Side-chain substitutions in a nanobody against Hsp70-Hsp90 organizing protein 1

The target was Hsp70-Hsp90 organizing protein 1, a co-chaperone from the grass family (Poaceae), in a sequence that may represent only one domain. Its site was largely helical, mixing hydrophobic and polar side chains, and included a short loop.

Target sequence: MPHYSNRSFCHLKIGAARDALVDANACISLQPDWPKAYYRKGAALMSLKEYKEARNAFMEGLKLDPSNLDIQNAYGEAEEAMIKNHSTGQSVEPLE

Starting nanobody: QVQLVETGGGLVQTGGSLRLSCKASGRTYSIILMGWFRQAPGKERDFVAKINTVIDITTYADSVKGRFTISRDNASNMVYLLMNNLKPEDTAVYYCAAGRIWTPDSTRPSDYDYWGQGTQVTVSS

Numbering is sequential along each chain and follows no antibody scheme. In the starting nanobody, CDR1 placed Y29 against target E79, E80 and I83, and I32 against target Q72. In CDR2, V54 met target M59 and Y75, I55 met target L62, K63 and P66, and I57 also rested on P66. In CDR3, I101 contacted target L69, while W102 lay on the target loop at P66 and S67 and formed a backbone hydrogen bond with target Q72.

All structures and binding effects described here were computed, and none was measured. Each variant was built on, and compared with, the best design so far, termed the baseline.

(1) The nanobody substitution I32T ranked worse than the starting design. Isoleucine had lain against target Q72, whereas threonine hydrogen-bonded to it. The new bond probably did not repay the loss of nonpolar surface, since a hydroxyl must give up bonds to water on entering an interface.

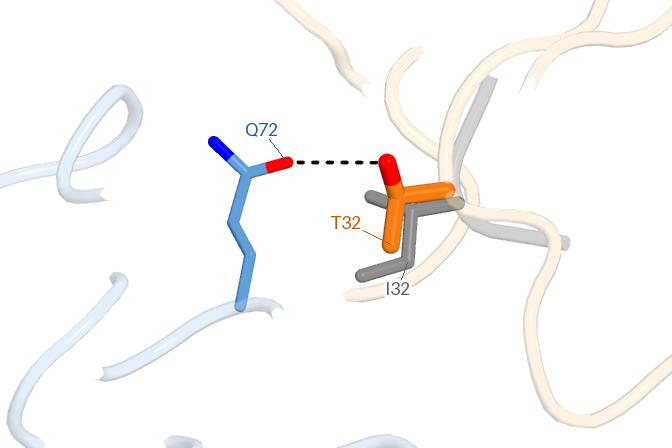
Nanobody I32T beside target Q72, with the old side chain gray, the new one orange and target residues blue, as in all close-ups. Here and below, any dashes link polar atoms that lie close in one sampled model; the description keeps to bonds found in a majority of the models.

(2) I57W, in CDR2, had a negative predicted effect. Isoleucine had rested on target P66, but the variant could not be placed reliably on the target. The bulky indole may have been hard to accommodate beside the loop, although no dependable contacts were available to show this.

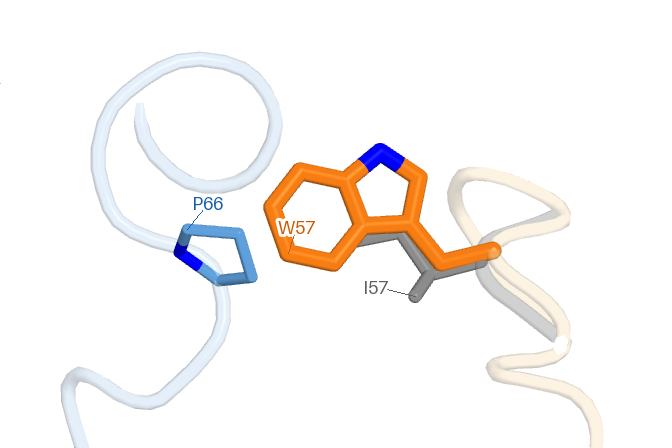
Nanobody I57W beside target P66.

(3) With Y29M, predicted affinity decreased. Tyrosine had spanned target E79, E80 and I83, while methionine retained only I83. A broad aromatic ring apparently covered this acidic stretch of helix better than a narrow, flexible chain.

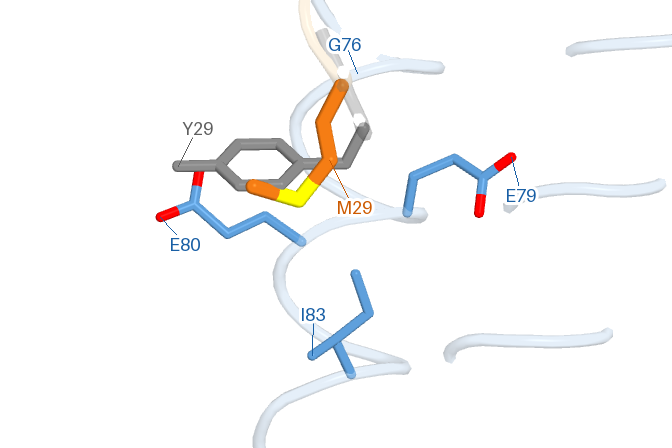
Nanobody Y29M with target G76, E79, E80 and I83.

(4) The I55Y variant was predicted to bind far worse. Isoleucine had fitted among target L62, K63 and P66, whereas with tyrosine the binding arrangement became uncertain. Leucine, proline and the hydrocarbon stem of lysine offer a nonpolar surface, which may have left too little room for a rigid ring with a polar tip.

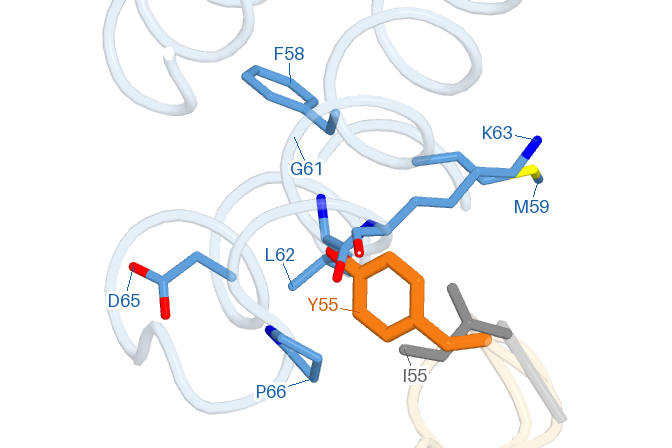
Nanobody I55Y, laid onto the baseline pose, near target M59, L62, K63 and P66.

(5) Together, I55R and I57D ranked far worse. The isoleucines had covered the patch formed by target L62, K63 and P66, and no reliable complex emerged for their charged replacements. The cost of burying charge there is a plausible cause, but the effects of the two substitutions could not be separated.

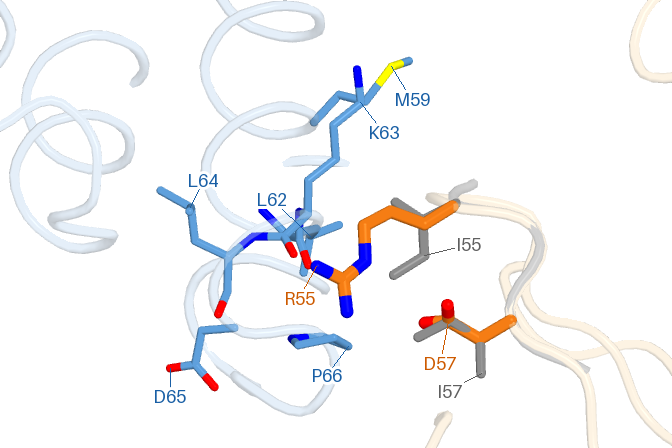
Nanobody I55R and I57D, laid onto the baseline pose, near target L62, K63, D65 and P66.

(6) I101Y, in CDR3, greatly increased predicted affinity and entered the baseline. Isoleucine had reached only target L69. Tyrosine preserved that contact, extended across target Q72 and N73, and hydrogen-bonded to N73. It probably suited this mixed surface because its ring could cover the leucine while its hydroxyl offered a partner to a neighboring amide.

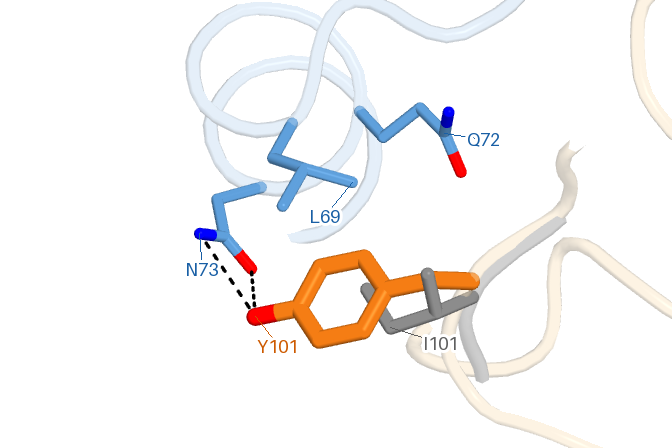
Nanobody I101Y with target L69, Q72 and N73.

(7) The predicted effect of I55N was strongly negative. Where isoleucine had sat against target L62, K63 and P66, asparagine yielded no trustworthy placement. Because the two side chains are similar in size, the result suggested that position 55 needed hydrophobic character as well as a suitable volume.

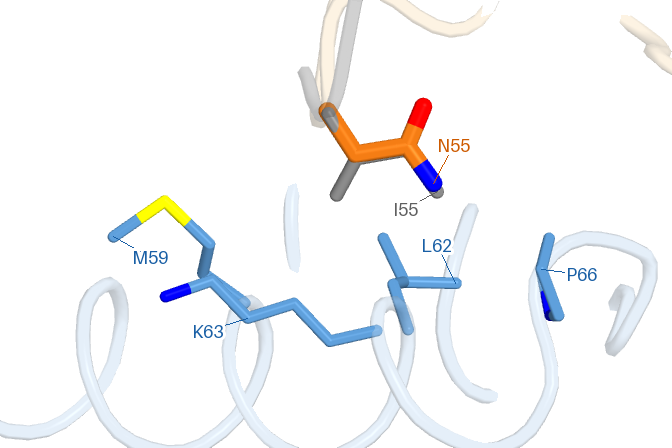
Nanobody I55N, laid onto the baseline pose, with target M59, L62, K63 and P66.

(8) The variant combining I32M and I55L ranked better, and both substitutions were carried forward. Methionine kept the contact with target Q72 and also reached target Y75, while leucine met the same target residues as isoleucine: L62, K63 and P66. Methionine often associates favorably with aromatic rings, so the added contact could explain the gain, but neither substitution was tested alone.

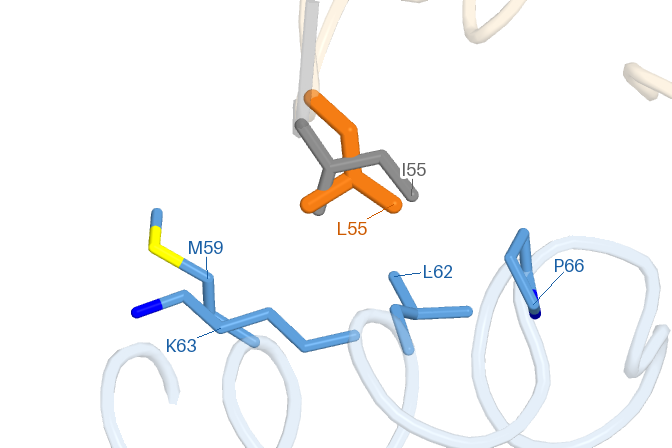
Nanobody I55L with target M59, L62, K63 and P66.

(9) I57P was predicted to bind much worse. Position 57 lost its hold on target P66, and nanobody M32 also lost contact with target Y75. Proline restricts the backbone and lacks an amide hydrogen, so it may have distorted CDR2 and shifted the interface beyond the substituted position.

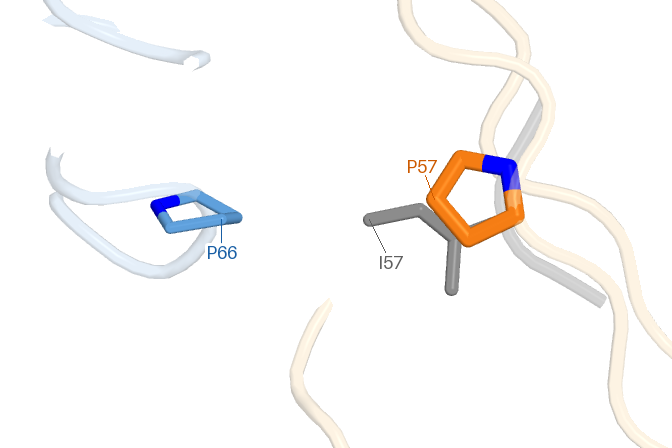
Nanobody I57P beside target P66.

(10) N52H, also in CDR2, had a positive predicted effect and joined the baseline. Asparagine had only grazed target P66, whereas histidine hydrogen-bonded to its backbone. The somewhat longer imidazole side chain presumably brought a donor within reach of the proline carbonyl.

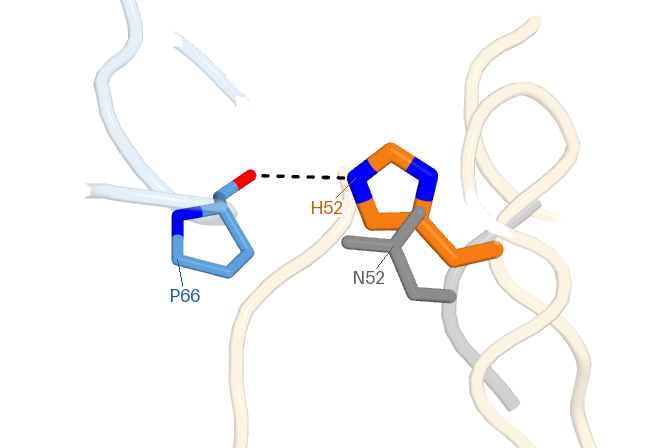
Nanobody N52H beside target P66.

(11) Predicted affinity decreased with H52S. The hydrogen bond to the backbone of target P66 disappeared, and serine made no persistent contact with the target. Serine and asparagine can both donate hydrogen bonds, so the advantage of histidine seemed to lie in its reach and geometry.

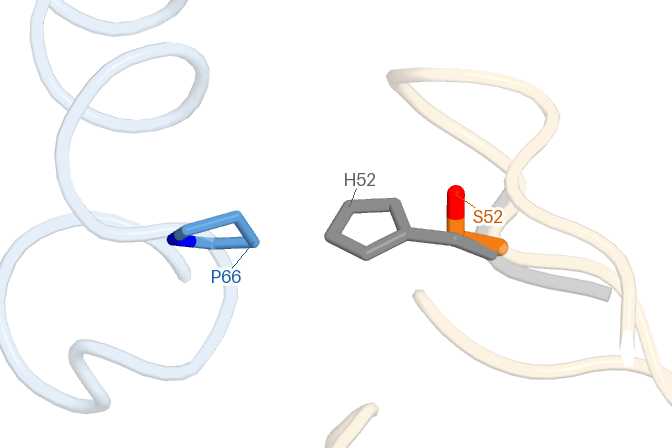
Nanobody H52S beside target P66.

(12) R27K combined with I57T ranked about level with the baseline, which was retained. Neither arginine nor lysine at position 27 engaged the target consistently, and threonine gave up the contact of I57 with target P66. That contact therefore appeared dispensable, suggesting that tryptophan and proline had fared poorly for other reasons, such as bulk and backbone strain.

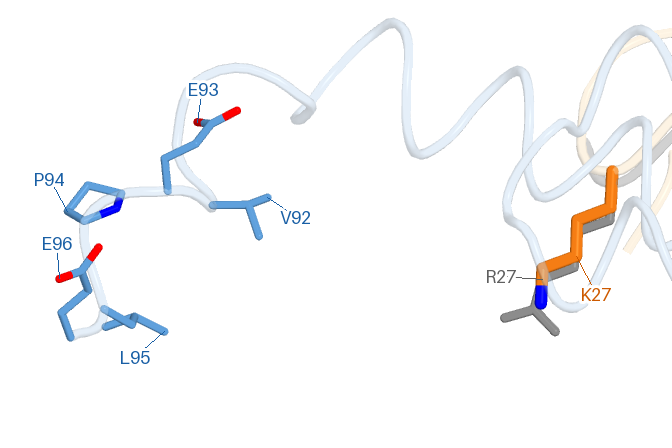
Nanobody R27K with target V92, E93, P94, L95 and E96.

(13) The CDR3 pair R100D and P104N ranked far worse. In the baseline, R100 hydrogen-bonded to target N73, but aspartate lost this bond and merely brushed target Q72. Position 104 remained in marginal contact with target S67. Shortening residue 100 and reversing its charge offered the more visible explanation, although removing the proline could also have loosened the loop.

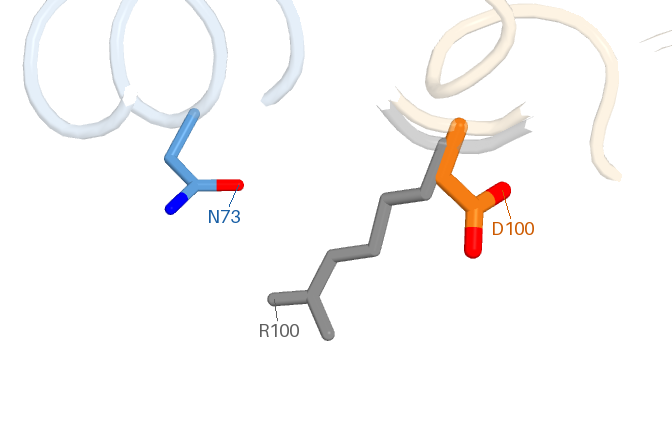
Nanobody R100D beside target N73.

(14) With M32Q and V54M, predicted affinity fell sharply. Glutamine kept the contact with target Q72 but lost Y75, while methionine at position 54 kept target M59 and Y75 but lost L62. A baseline hydrogen bond between nanobody Y29 and target E80 also disappeared. Greater polarity at 32, greater length at 54, or both may have altered how the nanobody sat on the helices.

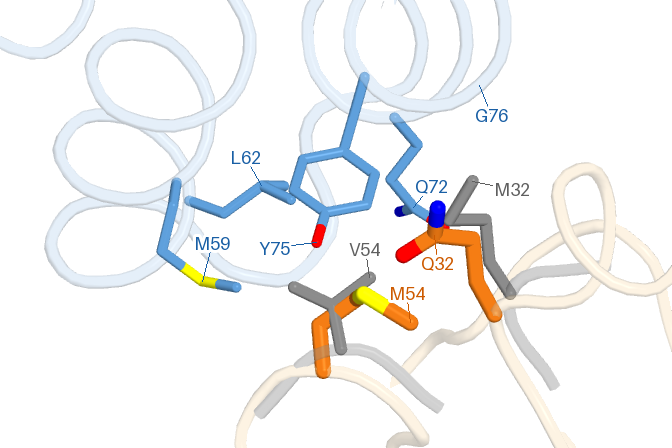
Nanobody V54M and M32Q with target M59, L62, Q72, Y75 and G76.

(15) R27K alone had an essentially neutral predicted effect and was not adopted. Again, neither side chain held a lasting contact with the target. The exchange also preserved the positive charge, so it probably changed little that mattered to the interface.

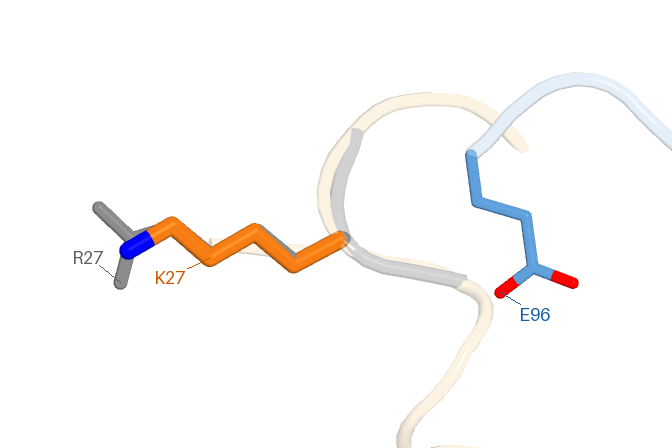
Nanobody R27K and target E96, with the baseline nanobody laid onto the variant's pose.

(16) L55I together with P104E left predicted affinity about unchanged, and the baseline stood. Isoleucine contacted target L62, K63 and P66 as leucine had, while glutamate lost the faint contact of P104 with target S67. Unless opposing effects cancelled, position 55 accepted either isomer and the proline at 104 was not essential.

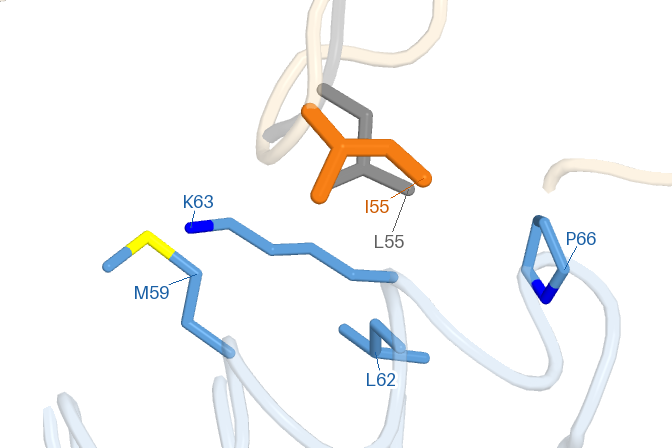
Nanobody L55I with target M59, L62, K63 and P66.

The best design overall was variant 10, which carried I32M, N52H, I55L and I101Y. It ranked far better than the starting nanobody, and its interface was predicted with confidence.

Final nanobody: QVQLVETGGGLVQTGGSLRLSCKASGRTYSIMLMGWFRQAPGKERDFVAKIHTVLDITTYADSVKGRFTISRDNASNMVYLLMNNLKPEDTAVYYCAAGRYWTPDSTRPSDYDYWGQGTQVTVSS

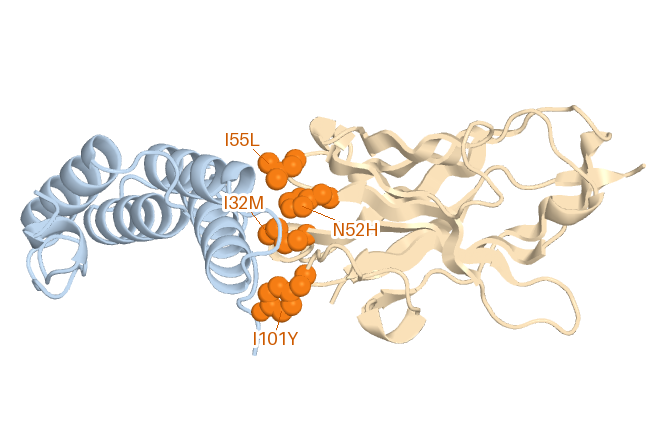
The whole final complex, with the target pale blue, the nanobody pale orange and side chains that differ from the start as orange spheres.

Taken together, the predictions favored a close hydrophobic fit supplemented by well-placed hydrogen bonds. Nanobody position 55 called for leucine or isoleucine against target L62, K63 and P66, next to V54 on target M59, L62 and Y75. Position 32 was best served by a nonpolar chain, with methionine spanning target Q72 and Y75. Tyrosine was preferred at 29, over target E79, E80 and I83, and at 101, over target L69, Q72 and N73. Histidine at 52 reached the backbone of target P66, and R100 bonded to target N73. W102 covered the target loop but was never varied.

The predictions argued against polar or bulky aromatic residues at nanobody position 55, proline or tryptophan at 57, threonine at 32, methionine at 29 and shorter side chains at 52. The pairs I55R with I57D, R100D with P104N, and M32Q with V54M were also disfavored, although their members were not tested singly. Lysine at 27, threonine at 57 and glutamate at 104 appeared tolerable, the last two only on the evidence of paired substitutions, but offered no predicted gain.